The target is a phenylacetic acid degradation protein from Bacteroidota, possibly a single domain of it. The site studied here was mostly a face of β-strands, rich in valine and threonine, bordered by a helix near the N-terminus and by a loop carrying two lysines. The binder was a 122-residue nanobody, numbered sequentially along its chain rather than by an antibody scheme. All structures and effects on binding were computed, not measured.

Target sequence: MEDRLKRLEQILKKDRFANHNEIRLVSVGIGTAVAEMPVSEKHLNGVNIIQGGALFTLADFAFAAASNSHGRIAVATQANITFFKGISSGKLTAVAKELNSGKTLSHYSVDIVDEKGVKIAYFTGAAFLKGEY

Starting nanobody: QVQLVESGGGVVQAGGSLRLSCAASGSISGINSMAWYRQAPGNVRRLVAAIKSKGGKTNYEDSVRGRFTISRDNAENTVSLQMNSLKPEDTAIYYCNVYASDWPPNEIYFSWGQGTQVTVSS

Predicted starting complex, target first:
């Protein structure tokens, strides 16, 4: 298990799109993960609030970490995001949690919160479970 | 507004024991779980053990199962980690973690302590 988590962390560190957005993995648990992203000028839309795609990218990154944390390859099959609040600065935290894990399908939620714990967005994802990696 | 204070780290020989403690303070309601994570050099923080507030259900990473015991004191919002049969690979910075949300779920608190070093020599 530790060797597989090390490989997962190395793969995630090489995510060029996440790195461009300054997304970093903070922690990985058992079906859980936490990622962070600072909000700067490059993340803002034309009305100077966070771009929805940046929020999606952060949530998807945390979802990938959590869904692959069991040592099985998890491939995303569905994702949905709901936006609650716009922000223009600060640091966002994405907290991914396993909702359910069956034999071949698993489901996760990701809460994106600001530094005060206020909900910014809510993401759900489904992953198809393949063999071990 | 949550502060976590870890204690109990130190240097110990392989086969020895340590007990980590963490107190949560501040304006926190609805603590859902408390946990210990550890971080070795070059790694992210990895879950060691977690305990839920309701029911007291525990969850352990495979490499520590049977050796480590997580427990909590509901009255003090304190979580402890008893670490027995310590091995050199247990060497890491250990972090206390709190997950809390209020009801209805308007805010989520996911907080870390400052970390306490555990070093296991052979």
């Amino acid at each position: 298990m530790e060797d597989r988590l090390k490989r997962l962390e190395q793969i995630l560190k090489k995510d060029r799109f996440a790195n461009h957005n300054e997304i970093r993995l903070v922690s990985v648990g058992i079906g859980t993960a936490v990622a962070e992203m600072p909000v700067s000028e490059k993340h803002l839309n034309g009305v100077n609030i966070i771009q929805g795609g940046a929020l999606f990218t952060l949530a998807d990154f945390a979802f990938a970490a959590a869904s692959n944390s069991h040592g099985r390859i998890a491939v995303a099959t569905q994702a949905n995001i709901t936006f609650f609040k716009g922000i223009s600065s600060g640091k966002l935290t994405a907290v991914a949690k396993e909702l359910n894990s069956g034999k071949t399908l698993s489901h996760y939620s990701v809460d994106i919160v600001d530094e005060k714990g206020v909900k910014i967005a809510y993401f759900t994802g489904a992953a198809f479970l393949k063999g071990e990696y | 507004q949550v502060q976590l204070v870890e204690s109990g780290g130190g240097v110990v020989q392989a086969g020895g024991s340590l007990r980590l403690s963490c107190a949560a303070s501040g304006s926190i309601s609805g603590i859902n779980s408390m946990a210990w994570y550890r971080q070795a050099p070059g790694n992210v923080r990895r879950l060691v053990a977690a305990i839920k507030s309701k029911g007291g259900k525990t969850n352990y990473e495979d490499s520590v199962r049977g050796r480590f015991t997580i427990s909590r004191d509901n009255a003090e919002n304190t979580v402890s980690l008893q670490m027995n049969s310590l091995k050199p690979e247990d060497t890491a910075i250990y972090y206390c973690n709190v997950y809390a949300s209020d009801w209805p779920p308007n805010e989520i608190y996911f907080s870390w302590g400052q970390g306490t070093q555990v070093t296991v020599s052979s």

The nanobody began with two contact patches. In its framework, Arg45 and Leu47 made backbone hydrogen bonds to the target strand carrying Val26 and Val28, Arg46 formed a salt bridge with target Glu9, and Tyr37, Val44 and Trp112 lay against target Ser27. Its CDR3 reached across the neighbouring strands to the target's 116–119 loop. Each step was made on the working design, the best so far, and compared with it.

The first step was Tyr99Lys in CDR3, where the tyrosine rested against target Lys97. The variant ranked worse and could not be placed confidently on the target. An aromatic ring can cover the hydrocarbon part of a lysine side chain, so the mutation probably traded useful packing for two like charges side by side.

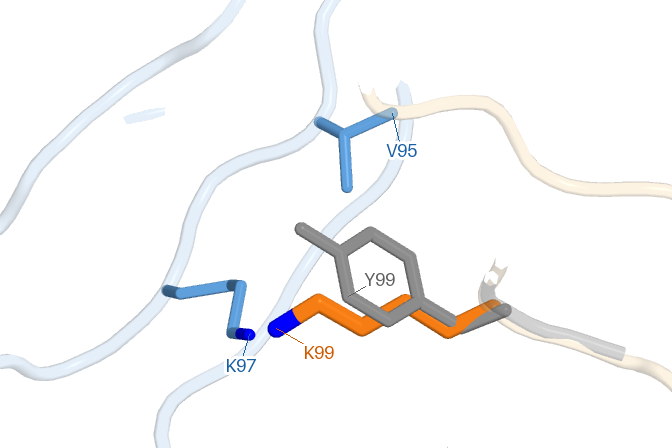
Tyr99Lys overlaid on the earlier pose near target Val95 and Lys97, with the old side chain gray, the new one orange and target residues blue. These views use one predicted model apiece and draw its polar contacts as dashes; the description keeps to bonds found in a majority of the models.

Next, Tyr99Glu was paired with Ile108Leu. Besides the ring's contact with target Lys97, this involved an isoleucine that touched target Asp111, Val113 and Lys119 and bonded through its backbone to Gly117. Predicted binding was weaker, again with no reliable pose. Glutamate might have paired with the lysine, but with two mutations the loss could not be assigned to either.

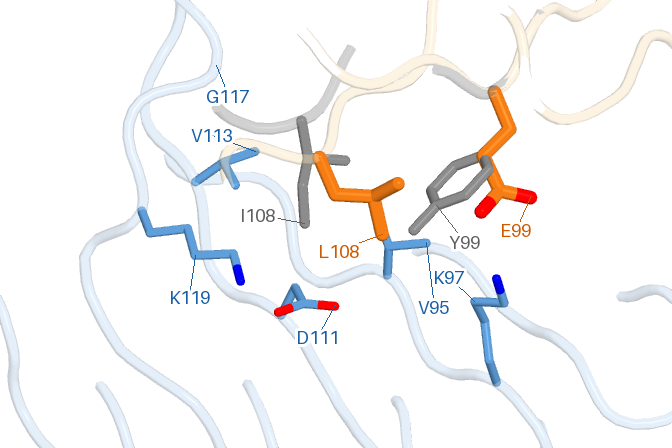
Tyr99Glu and Ile108Leu overlaid on the earlier pose, with target Val95, Lys97, Asp111, Val113, Gly117 and Lys119.

Tyr109Arg replaced a CDR3 tyrosine that only grazed target Lys116. Predicted affinity rose, and this became the working design. The arginine made no lasting contact, but binder Asn106 gained a backbone-to-backbone hydrogen bond with target Lys119. The benefit may therefore have been indirect, through the way CDR3 settled against the target loop.

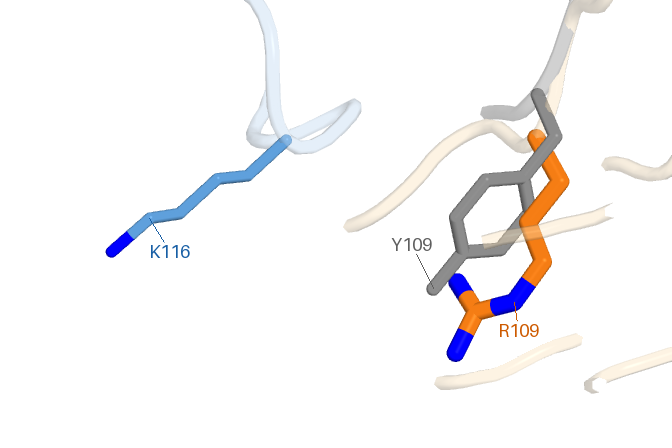
Tyr109Arg beside target Lys116.

Asn106Tyr then changed the residue making that new bond to target Lys119. It was predicted to destabilize the complex and was dropped. The tyrosine kept the backbone bond and even added packing against the lysine, so the contacts did not explain the loss.

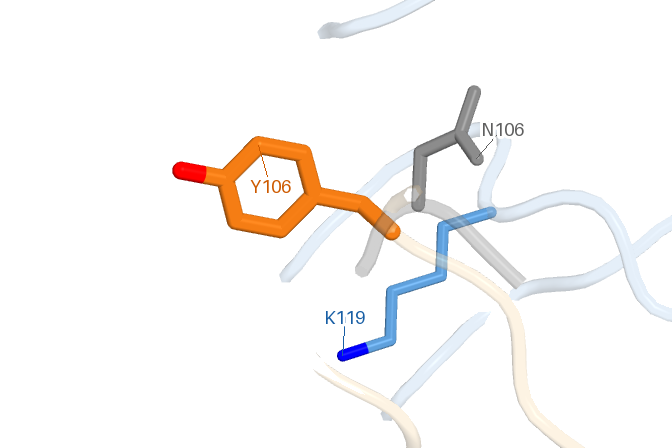
Asn106Tyr beside target Lys119.

With Tyr99Arg, the ring lying on target Lys97 gave way to a long, basic side chain. This ranked far worse, and its placement was uncertain. Arginine's flat guanidinium group was evidently no substitute for the ring, plausibly because it too brought positive charge toward the lysine.

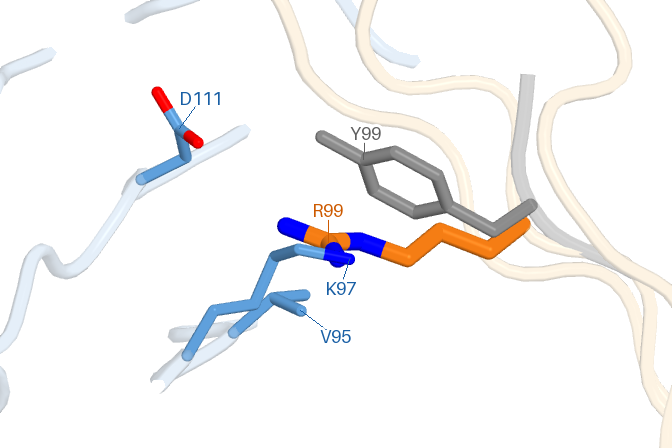
Tyr99Arg overlaid on the earlier pose, near target Val95, Lys97 and Asp111.

Ile28Val shortened a CDR1 side chain that had no consistent contact with the target. The variant was predicted to bind better, so the mutation joined Tyr109Arg in the working design. Valine stayed clear of the target too, leaving the gain without a direct explanation.

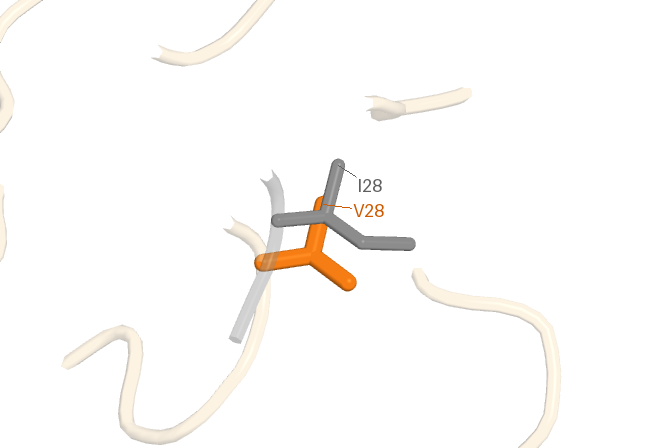
Ile28Val, with no target residue close enough to draw.

Back in CDR3, Pro105Tyr replaced a proline that by then just brushed target Lys119. Predicted affinity fell, and the proline stayed. The tyrosine made the same marginal contact, so its larger surface apparently found nothing more to cover, though that did not account for the decline.

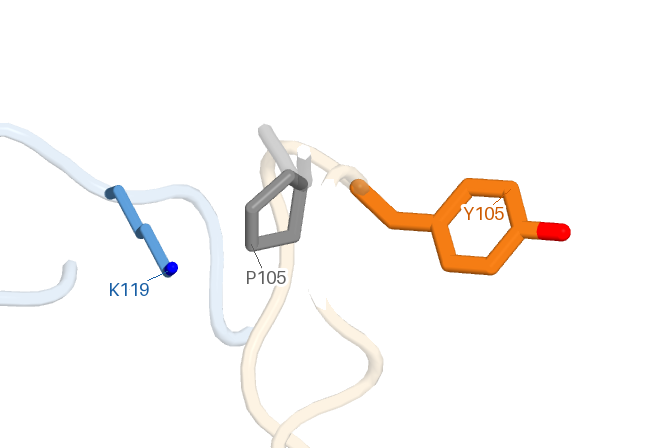
Pro105Tyr beside target Lys119.

The following step combined Glu107Arg and Phe110Leu. The glutamate had leaned on target Val118, while the phenylalanine covered target Val34, Thr93 and Val95. Together they were predicted to stabilize the complex, and both were carried forward. Arg107 stretched along target Lys116, Gly117 and Val118, whereas Leu110 retained only Val34. In this design, binder Ile108 also sat on target Val95, and Tyr99 had a hydrogen bond to Lys97. Broader coverage of the loop or repacking over the valines could have helped, but neither mutation was tested alone.

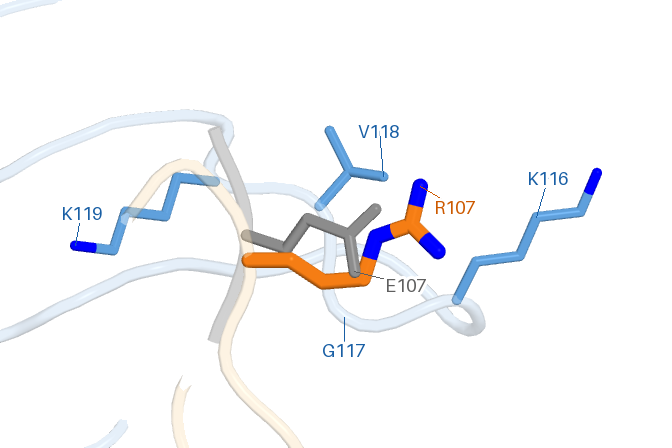
Glu107Arg with target Lys116, Gly117, Val118 and Lys119.

Tyr99Lys was tried on this new background, where the tyrosine both packed against target Lys97 and hydrogen-bonded to it. Predicted binding was much weaker, and no dependable pose emerged. The mutation presumably cost both interactions, since one lysine can neither accept a hydrogen bond from another nor offer it a flat surface.

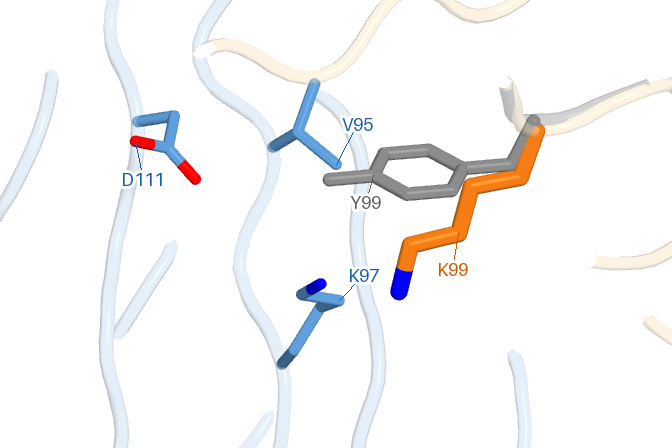
Tyr99Lys overlaid on the earlier pose, with target Val95, Lys97 and Asp111.

Ile108Leu was then made on its own. The isoleucine now nestled against target Val95 and Val113, with its backbone still bonded to Gly117. The variant ranked worse. Leucine preserved the backbone bond but left both valines and touched target Asp111 instead. Because the two side chains are isomers, the likely cause was shape: branching at the β-carbon seemed to put nonpolar surface just where the valines could meet it.

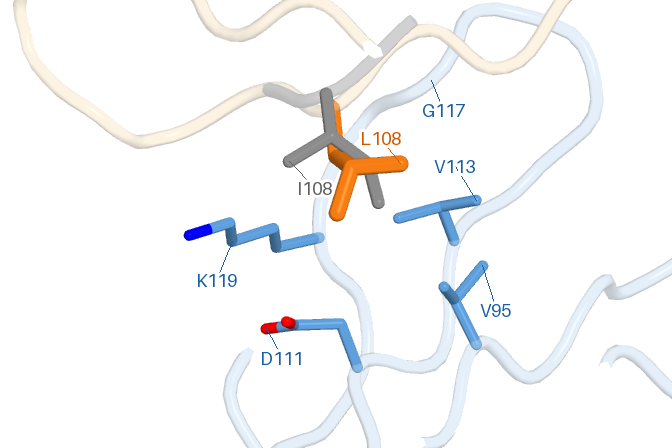
Ile108Leu among target Val95, Asp111, Val113, Gly117 and Lys119.

Ile108Phe put an aromatic ring in place of the same isoleucine on target Val95 and Val113. Predicted affinity fell sharply. The ring reached both valines and target Asp111, and the bond to Gly117 survived, so contact as such was not lacking. It may have been too bulky to sit well and, like leucine, it pressed nonpolar surface against a carboxylate that prefers water.

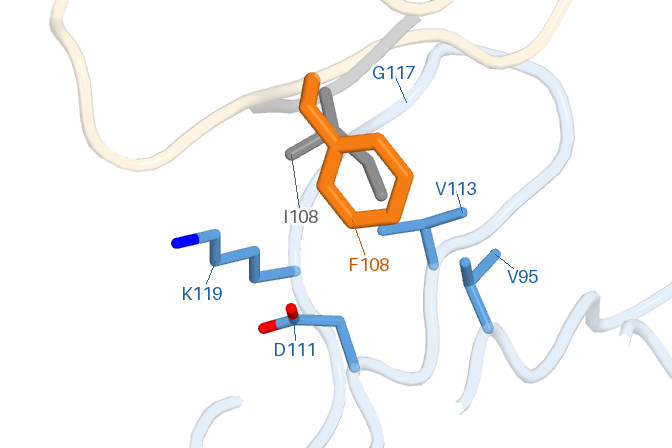
Ile108Phe among target Val95, Asp111, Val113, Gly117 and Lys119.

Ser101Val altered a CDR3 residue that made no regular contact with the target. Predicted binding was essentially unchanged, and the working design kept its serine. The valine did not engage the target either, which probably left its added hydrophobicity with nothing to act on.

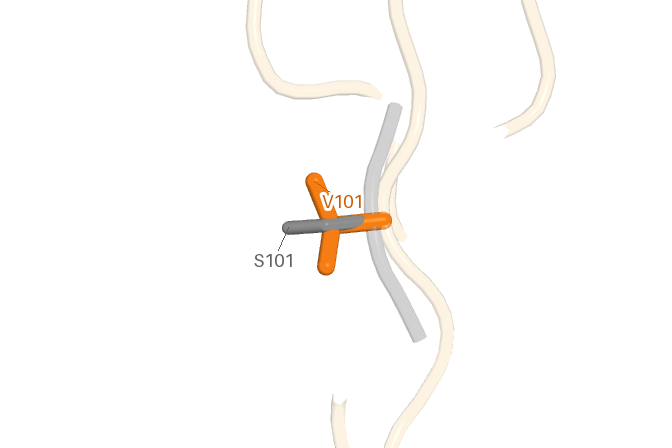
Ser101Val, with no target residue near enough to show.

Gly55Asn in CDR2 came together with Tyr99Lys. The glycine was not part of the interface, while the tyrosine held target Lys97 by packing and a hydrogen bond. The pair was predicted to bind far worse and yielded no trustworthy pose. Tyr99Lys alone had done the same, so little could be learned about the asparagine.

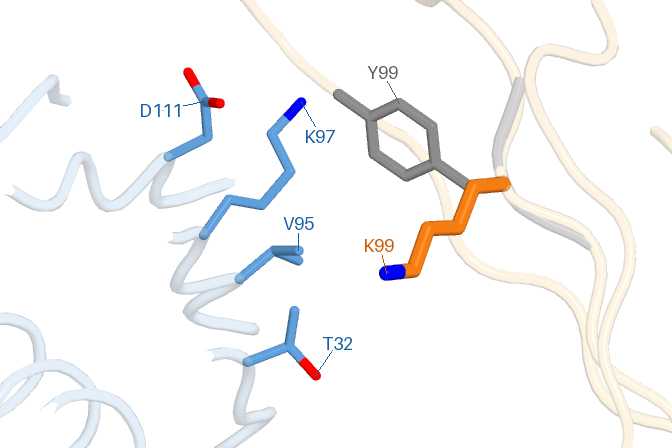
Tyr99Lys overlaid on the earlier pose, near target Thr32, Val95, Lys97 and Asp111.

Ile108Asp introduced a charge where the isoleucine met target Val95 and Val113 and bonded to Gly117. It was predicted to destabilize the complex severely, and the binder's position became uncertain. In the old arrangement, the carboxylate would have faced two nonpolar side chains with target Asp111 close by, likely losing hydration and meeting repulsion as well.

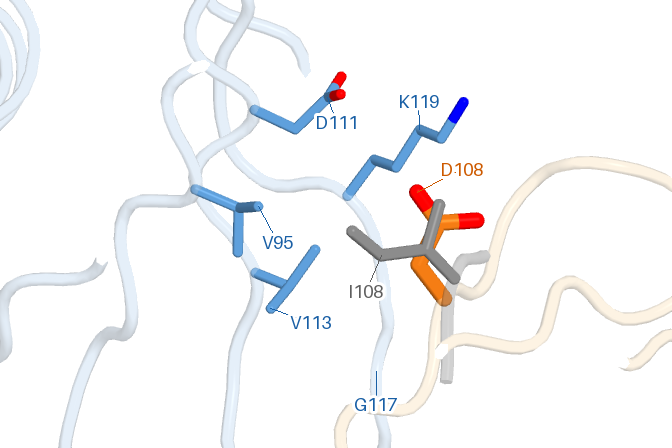
Ile108Asp overlaid on the earlier pose, with target Val95, Asp111, Val113, Gly117 and Lys119.

Another step joined Asn32Asp, at a CDR1 position with no persistent target contact, to Tyr99Lys at the tyrosine holding target Lys97. It ranked far below the working design, without a credible pose. Losing the tyrosine was probably enough to explain this, and the added negative charge did not make up for it.

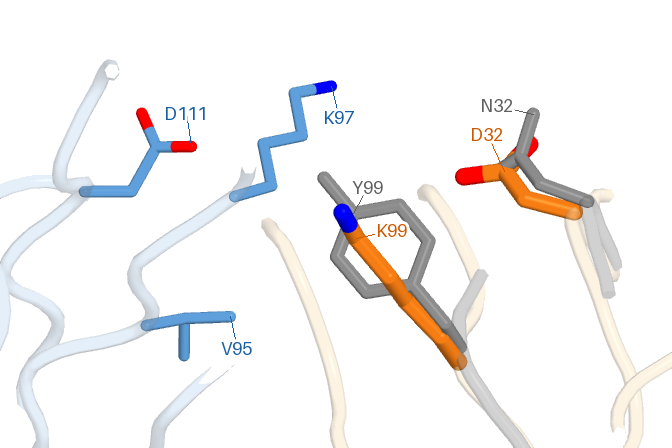
Tyr99Lys and Asn32Asp, with target Val95, Lys97 and Asp111.

Pro105Arg replaced the proline, whose backbone at this stage hydrogen-bonded to target Lys119. The variant ranked about level and was not adopted. Arginine had no sustained contact with the target, which suggested that neither that bond nor the proline ring was essential. Why arginine was tolerated here when tyrosine had not been remained unclear.

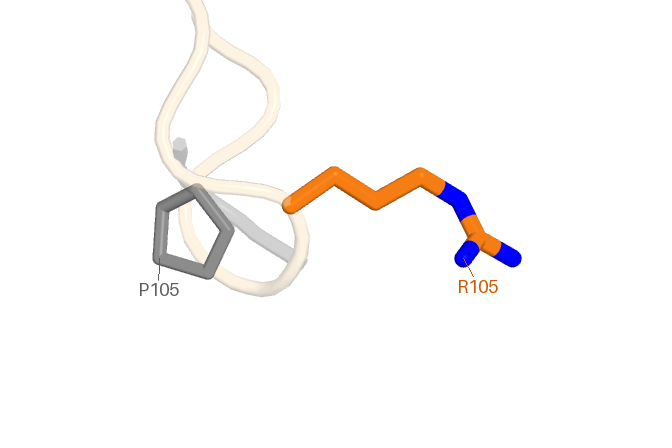
Pro105Arg with the old binder overlaid on the new pose and no target residue close enough to draw.

Ser29Glu, at another CDR1 position outside the interface, was combined with Tyr99Lys, again removing the packing and hydrogen bond to target Lys97. Predicted binding dropped steeply, and the complex could not be modelled with confidence. The result matched Tyr99Lys alone and said little about the glutamate.

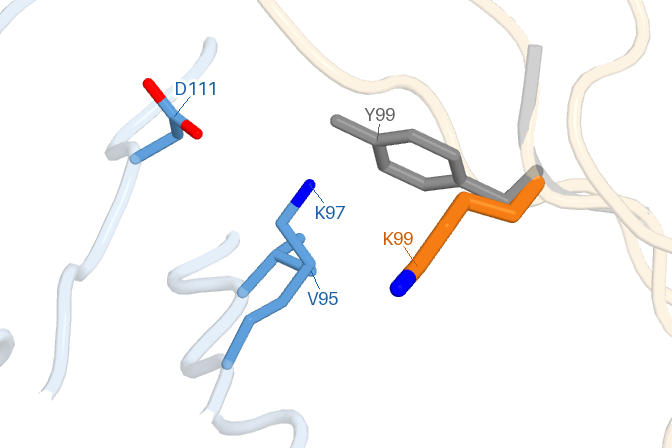
Tyr99Lys overlaid on the earlier pose, beside target Val95, Lys97 and Asp111.

The best design overall carried Ile28Val, Glu107Arg, Tyr109Arg and Phe110Leu. It ranked far better than the starting nanobody, and its interface was predicted with confidence.

Final nanobody: QVQLVESGGGVVQAGGSLRLSCAASGSVSGINSMAWYRQAPGNVRRLVAAIKSKGGKTNYEDSVRGRFTISRDNAENTVSLQMNSLKPEDTAIYYCNVYASDWPPNRIRLSWGQGTQVTVSS

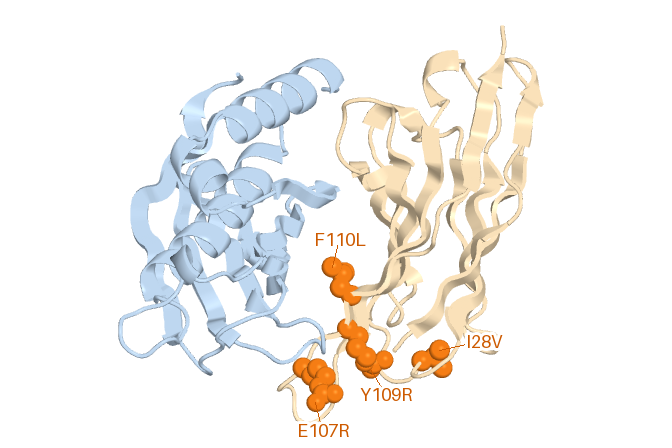
The final complex, with the target pale blue, the binder pale orange and the side chains that differ from the start as orange spheres.

For this target, the predictions favor a binder that pairs its backbone with target Val26 and Val28 on one side and with Gly117 and Lys119 on the other. Binder framework residues 44–47, including the Arg46 salt bridge to target Glu9, held the first patch along with Tyr37 and Trp112, although none was mutated to test its worth.

In the binder's CDR3, the clearest preferences were tyrosine at 99, offering a ring and a hydrogen bond to target Lys97, and isoleucine at 108, fitted to target Val95 and Val113. Arg107 along the target loop and Leu110 on target Val34 were favored as a pair. Arg109 and Val28 in the binder improved predicted binding without steady contacts of their own, so positions off the interface deserve attention too. The predictions argue against a basic residue at 99, against leucine and especially phenylalanine or aspartate at 108, and against tyrosine at 105 or 106.